The target is Phenol degradation protein meta; the sequence shown may be one domain of it.

Target sequence: MALLGAPGWYMRNDLSFASSDINAVIIGDTVYAAAEQDVWVNTIKGIYLAAGGLLGGRFGAALSVPVVLDASLSADLALRQMSKDGSKTGLADINVTAFNNWTTGNFHFSAGMTLFAPTGAYDETRLINLGRNYWTFDFMLASTFLDPKRGHELSYTLGYMVNTENPDTDYRSGDELHLDVHIAQHFSSRFAVGLDGYCYRQTTDDSGPLLDYANTVLPMIGAKPLDGNRGEAYGIGPVIKYTAQAWSRDISLIAKWLHDLDTEHRFEGDTVMFSVALKF

Starting binder sequence: DELYEEMKEVFKEAGYDVDDEDVKEKIKKVYEPLKEFIEKYGLKKKQVELYLNILYVLLVAVKKAQQ

The structures and the verdicts on binding here are all computed, and no experiment stands behind them.

Should I expect I54T/L58M, two mutations on the binder's third helix, to boost binding?
Result: Yes, a boost is predicted, and this mutant becomes the best design so far. Leu58 rests on the target's Ala214 and Leu218; Met58 keeps both and adds Tyr213 and Val217. Thr54 stays against the target's Leu210, as Ile54 did. Lys46 gives up one of its two salt bridges, the one to the target's Glu124. A likely reason for the gain is that methionine's long, nonpolar side chain covers more of this greasy patch, though the two mutations are not tested apart.

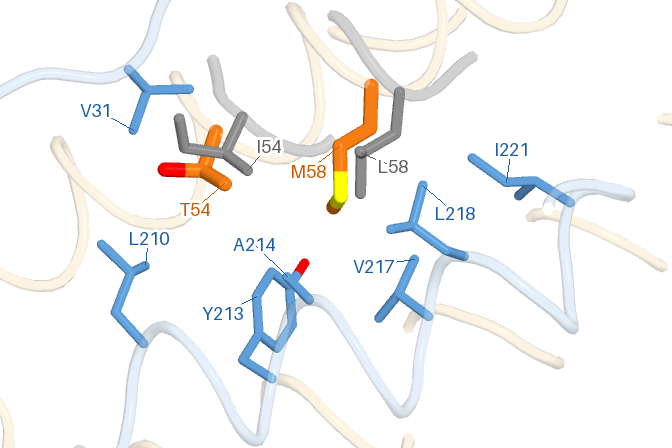
I54T and L58M beside target residues Leu210, Tyr213, Ala214, Val217 and Leu218, with old side chains in gray, new ones in orange and the target in blue. These views use one predicted model apiece and draw its polar contacts as dashes; only those that persist from model to model count as bonds in the text.

If the P33T/L50E mutant were made, with one mutation on helix 2 and one on helix 3, would it lose grip on the target?
Result: Yes, its grip is predicted to loosen, so the best design so far stays as it is. Pro33 sits against the target's Thr216 and Met220; Thr33 keeps Thr216, loses Met220 and meets Tyr213. Leu50 touches the target's Thr169 and Leu210, and Glu50 keeps only Leu210. Putting a charge against nonpolar Leu210 probably hurts, but P33T may share the blame.

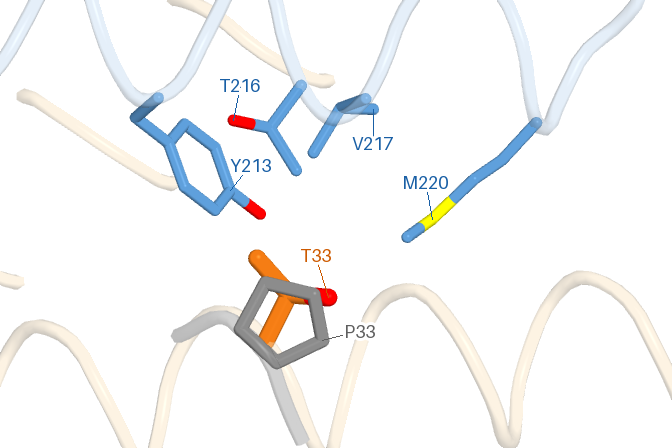
P33T beside target residues Tyr213, Thr216, Val217 and Met220.

Briefly: V10T/E49V, on helices 1 and 3, and binding?
Result: Improves it, by prediction, and this mutant becomes the best design so far. Val10 has no lasting contact with the target, whereas Thr10 forms a hydrogen bond to the target's Arg80. Val49 stays against Thr125, just as Glu49 did. The new hydrogen bond, which valine's side chain cannot make, is a plausible source of the gain, but E49V comes along with it and could also contribute.

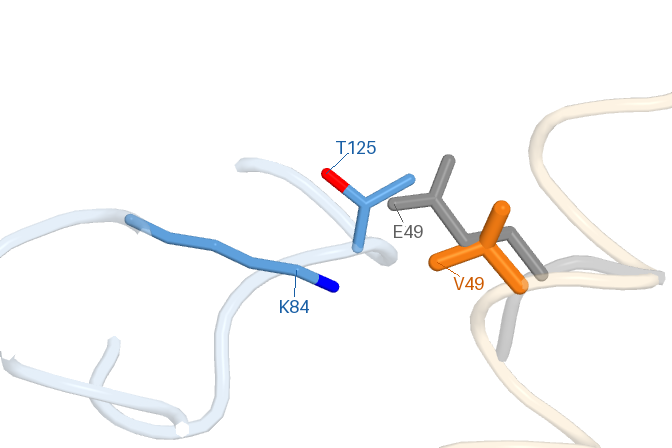
E49V beside target residues Lys84 and Thr125.

Consider L34E/L50A, on helices 2 and 3. Does it raise, lower, or preserve binding to the target?
Result: It lowers it, and by a wide margin in the model; the best design so far is kept. Glu34 still touches the target's Tyr213 and even gains a hydrogen bond to it. Ala50, however, pulls away from Thr169 and Leu210 and is left with only a faint contact at Glu124. Alanine is probably too small to fill leucine's place, though the charge at 34 may also do harm.

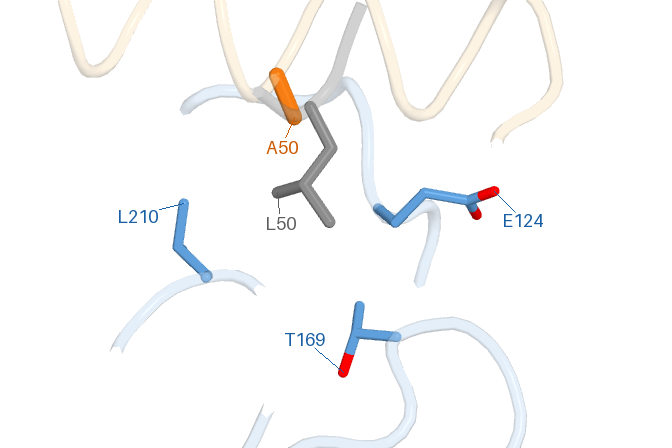
L50A beside target residues Glu124, Thr169 and Leu210.

What happens to binding in the F37I/K64A mutant, changed on helices 2 and 3?
Result: It likely goes down, and the best design so far stands. Phe37 lies against the target's Asp212 and Tyr213; Ile37 keeps only Tyr213. Lys64 touches the target's Ala34, and Ala64 touches nothing steadily. Nearby, Val30 gains a backbone hydrogen bond to Tyr213, while Lys26 and Lys29 lose Ile221 and Met220. The loss of an aromatic ring at 37 may matter, but K64A is not ruled out.

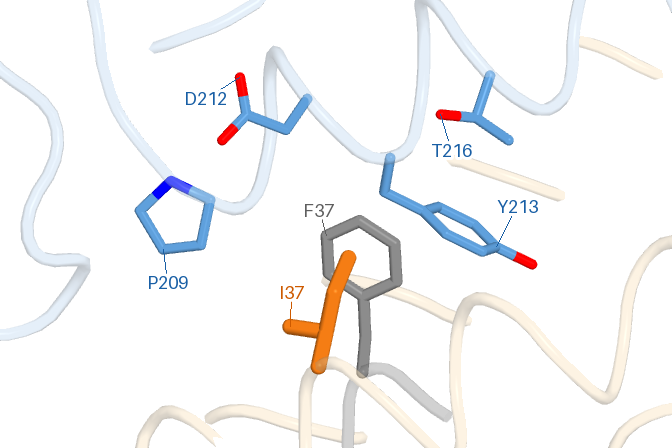
F37I beside target residues Pro209, Asp212, Tyr213 and Thr216.

True or false: M58L/A61P, both on helix 3, would cost the binder some of its binding to the target?
Result: True, and the predicted loss is large; the best design so far is unchanged. Met58 covers the target's Tyr213, Ala214, Val217 and Leu218, and Ala61 sits on Ala33. In the mutant, the model no longer places the binder with any certainty, so new contacts cannot be read. Proline tends to disrupt helices, which may be the cause, though M58L also undoes an earlier mutation.

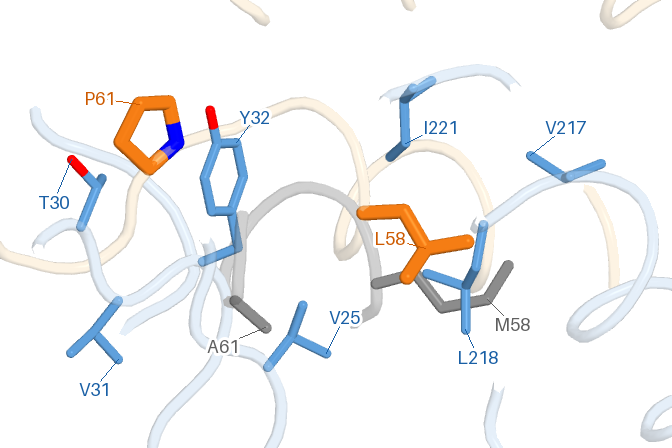
M58L and A61P beside target residues Val31, Tyr32, Val217, Leu218 and Ile221.

Should I expect K29S/V57M, on helices 2 and 3, to boost binding?
Result: No, expect essentially no change; the best design so far carries on. Lys29 rests on the target's Met220, which Ser29 only grazes. Val57 touches Tyr32 and Ala33, while Met57 turns to Leu77 and Leu127. One set of mostly nonpolar contacts replaces another at 57, which may offset the weaker contact at 29.

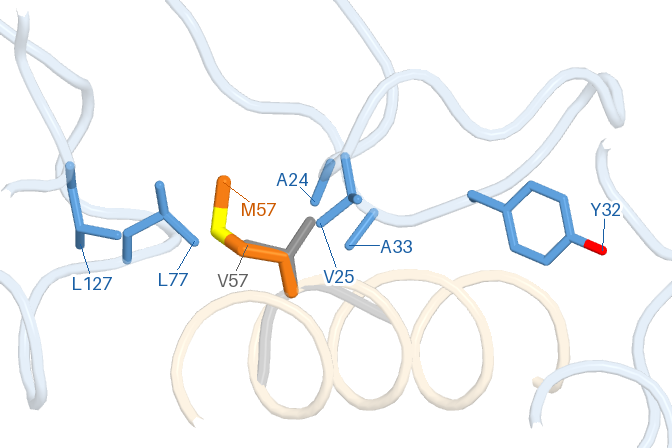
V57M beside target residues Tyr32, Ala33, Leu77 and Leu127.

If the L34E/Y51I mutant were made, on helices 2 and 3, would it lose grip on the target?
Result: Yes, its grip is predicted to loosen greatly, and the best design so far remains. Leu34 touches the target's Tyr213. Tyr51 touches Leu210 and Tyr213, and its side chain hydrogen-bonds to the backbone of Leu210. The model finds no dependable placement for the mutant. Isoleucine's side chain cannot make that hydrogen bond, a possible reason, but L34E is equally open to suspicion.

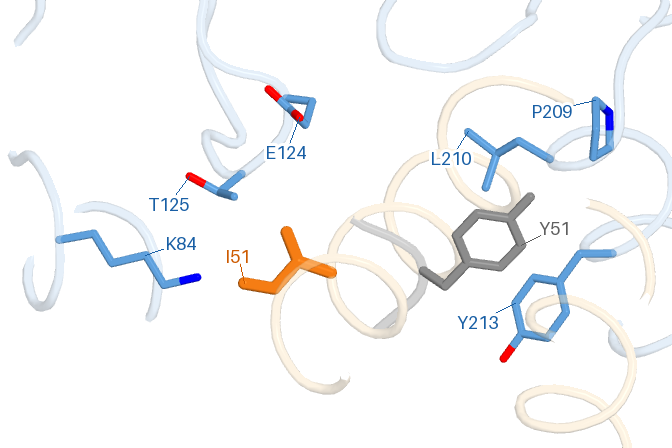
Y51I, laid onto the earlier design's pose, beside target residues Pro209, Leu210 and Tyr213.

Briefly: L59M/A61Q, both on helix 3, and binding?
Result: Impairs it, severely by prediction, so the best design so far is retained. Leu59 touches the target's Ile221, and Ala61 lies on Ala33. Once again the mutant's position on the target is too uncertain to interpret. Glutamine is larger and more polar than alanine, so it may suit the spot beside Ala33 poorly; L59M could contribute as well.

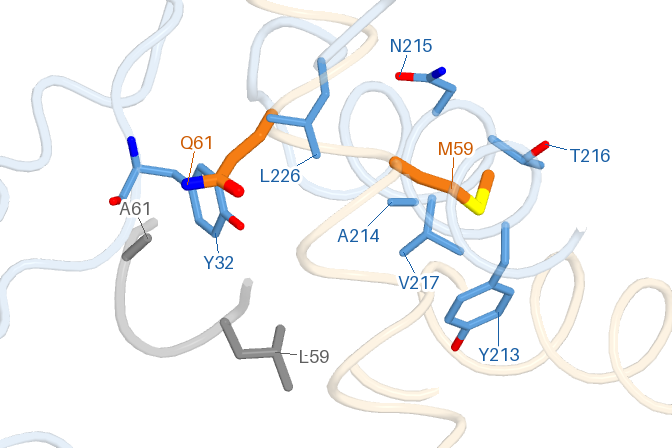
A61Q and L59M, laid onto the earlier design's pose, beside target residues Tyr32, Tyr213, Ala214 and Val217.

Consider L34F/A61L, on helices 2 and 3. Does it raise, lower, or preserve binding to the target?
Result: It lowers it, with a large predicted drop, and the best design so far holds. Phe34 keeps leucine's contact with the target's Tyr213. Leu61 leaves Ala33 for Ala24. Tyr41 gains a hydrogen bond to Asp212, yet Leu50 loses Thr169 and Val49 loses Thr125. Leucine's extra bulk at 61 may be hard to accommodate, although the larger ring at 34 might be too.

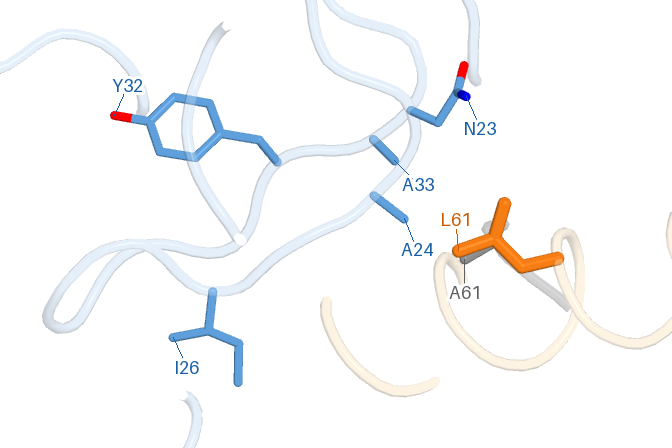
A61L beside target residues Ala24, Tyr32 and Ala33.

What happens to binding in the L50A/L59Y mutant, with both mutations on helix 3?
Result: It likely goes down, and far down; the best design so far is not replaced. Leu50 covers the target's Thr169 and Leu210, and Leu59 touches Ile221. The modelled mutant has no reliable position on the target, so neither replacement's contacts can be judged. Ala50 offers less nonpolar surface than leucine, a possible weakness, while Tyr59 brings both bulk and a polar group to Ile221.

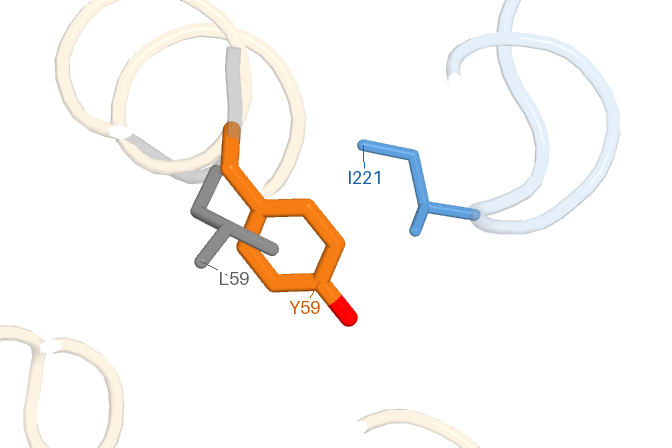
L59Y, laid onto the earlier design's pose, beside target residue Ile221.

True or false: L50V/L55I, both on helix 3, would cost the binder some of its binding to the target?
Result: True, some binding is predicted to be lost, and the best design so far stays. Val50 exchanges the target's Thr169 and Leu210 for Glu124. Ile55 gains a firmer contact with Tyr213 than Leu55 had, but Met58 loses Tyr213 and Val217. Valine's shorter side chain may not reach what leucine covers, though L55I could also disturb Met58.

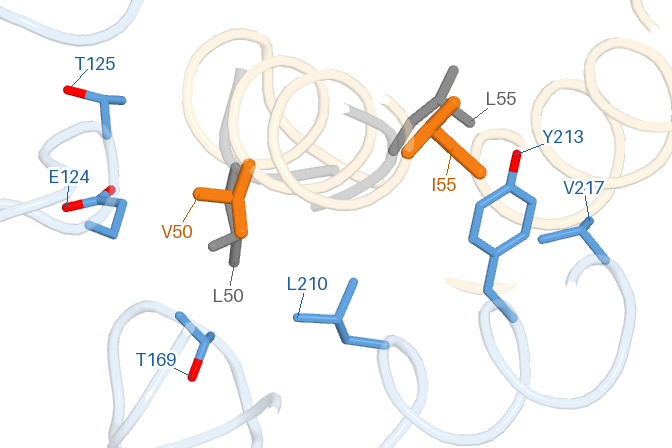
L50V and L55I beside target residues Glu124, Thr169, Leu210, Tyr213 and Val217.

Should I expect E13D/Y51V, on helices 1 and 3, to boost binding?
Result: No, expect a steep decline; the best design so far is kept. Asp13 preserves glutamate's salt bridge to the target's Arg80. Val51 still touches Tyr213 but loses Leu210, including the hydrogen bond to its backbone. Asn53 also loses its hydrogen bond to Arg80. The missing tyrosine hydroxyl at 51 is a likely factor, though E13D is not cleared by its surviving salt bridge.

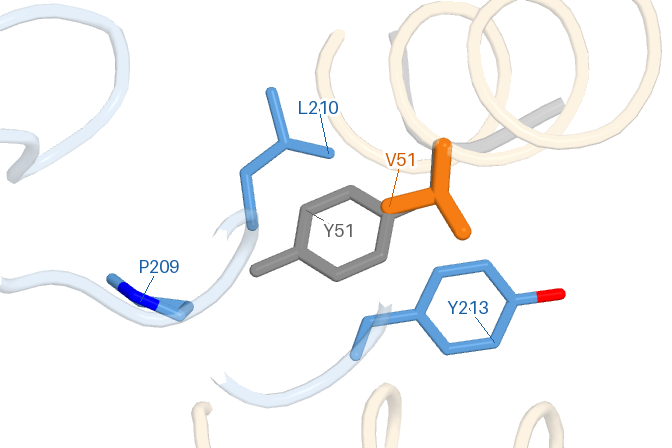
Y51V beside target residues Pro209, Leu210 and Tyr213.

If the K29N/F37Y mutant were made, both changes on helix 2, would it lose grip on the target?
Result: Yes, its grip is predicted to loosen greatly, and the best design so far stands. Asn29 still touches the target's Met220, and Tyr37 still touches Asp212 and Tyr213. Elsewhere, Lys26 loses Ile221 and Met58 loses Tyr213. These modest changes do not really explain so large a drop.

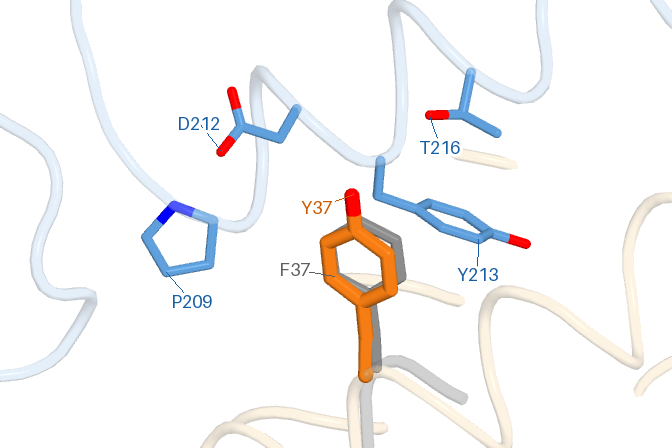
F37Y beside target residues Pro209, Asp212, Tyr213 and Thr216.

Briefly: Q47Y/V60T, both on helix 3, and binding?
Result: Impairs it, badly by prediction; the best design so far is unchanged. Tyr47 keeps glutamine's side-chain hydrogen bond to the backbone of the target's Asp168 and adds contact there. Thr60 only brushes Leu77, which Val60 held firmly. Lys46 swaps its salt bridge from Asp123 to Glu124 and leaves Thr125. Threonine's polarity may suit Leu77 less well, but Q47Y could also be responsible.

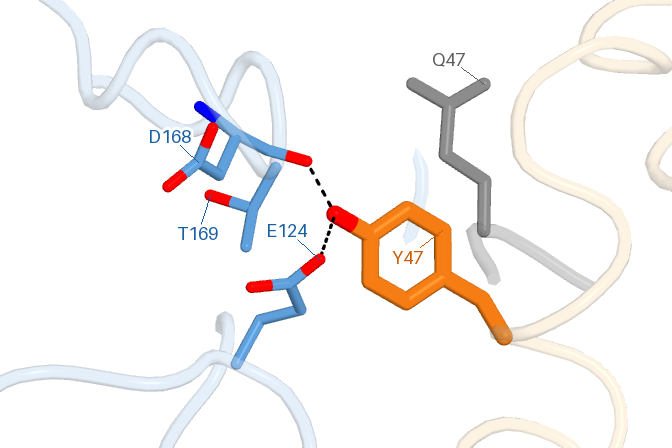
Q47Y beside target residues Glu124, Asp168 and Thr169.

Consider L34V/F37Y, both on helix 2. Does it raise, lower, or preserve binding to the target?
Result: It lowers it, with a large predicted loss, so the best design so far remains. The whole binder shifts on the target. Val34 and Tyr37 both lack steady contacts, where Leu34 held Tyr213 and Phe37 held Asp212 and Tyr213. The hydrogen bond from Thr10 and the salt bridge from Glu13, both to Arg80, disappear too. Valine's smaller side chain may anchor helix 2 less well, but the two mutations cannot be separated.

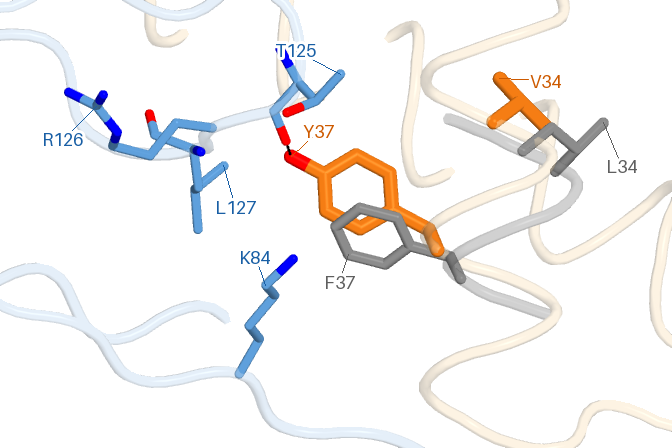
F37Y and L34V, with the old binder laid onto the new pose, beside target residues Lys84, Thr125, Arg126 and Leu127.

What happens to binding in the F37H/K64L mutant, changed on helices 2 and 3?
Result: It likely goes down, and sharply; the best design so far is not displaced. His37 keeps the target's Tyr213 and gains Pro209 but loses Asp212. Leu64 has no steady contact, whereas Lys64 touches Ala34. Lys26, Lys29 and Val49 also lose their contacts with Ile221, Met220 and Thr125. Histidine is more polar than phenylalanine, which may suit this site less, though K64L may add to the loss.

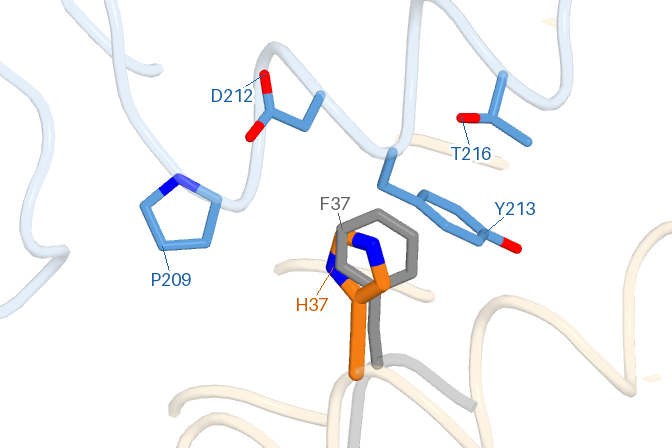
F37H beside target residues Pro209, Asp212, Tyr213 and Thr216.

The overall best is therefore the design carrying I54T, L58M, V10T and E49V, predicted to bind far better than the starting binder.

Final binder sequence: DELYEEMKETFKEAGYDVDDEDVKEKIKKVYEPLKEFIEKYGLKKKQVVLYLNTLYVMLVAVKKAQQ

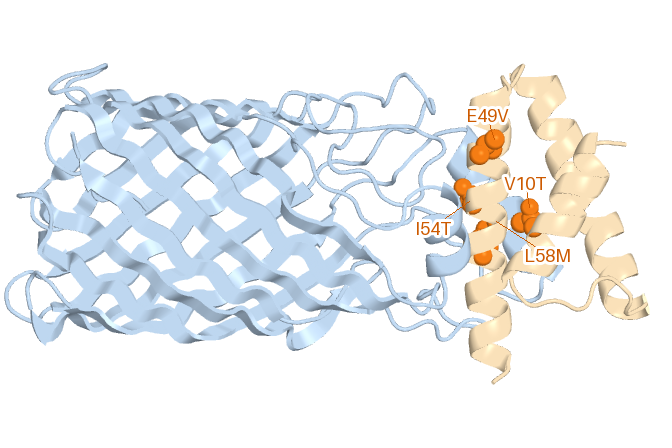
The whole final complex, with the target in pale blue, the binder in pale orange and the side chains that differ from the start as orange spheres.

What does this target want from a binder? The predictions favor a nonpolar face on helices 2 and 3, set against Leu210, Tyr213, Val217, Leu218 and Met220 of the target. Leucine is the best choice tried at 34 and 50, phenylalanine at 37, and methionine at 58 looks promising. Every replacement tried at 34, 37 and 50 comes with a predicted loss, but always alongside a second mutation, so the blame stays shared.

Tyr51 appears valuable for pairing nonpolar contact with a hydrogen bond to the backbone of Leu210; both mutants lacking it fare far worse. Ala61 seems to need to stay small, since proline, glutamine and leucine all accompany large losses. Leu59, beside Ile221, is also best left alone on present evidence.

Around the edge, charge and polarity have their place: Glu13 and Thr10 meet Arg80, and Lys46 meets Asp123. Position 57 looks more tolerant, as does 29 when changed to serine. The predictions advise against shrinking Leu50, placing a charge at 34 or 50, or replacing Phe37, even with another aromatic residue.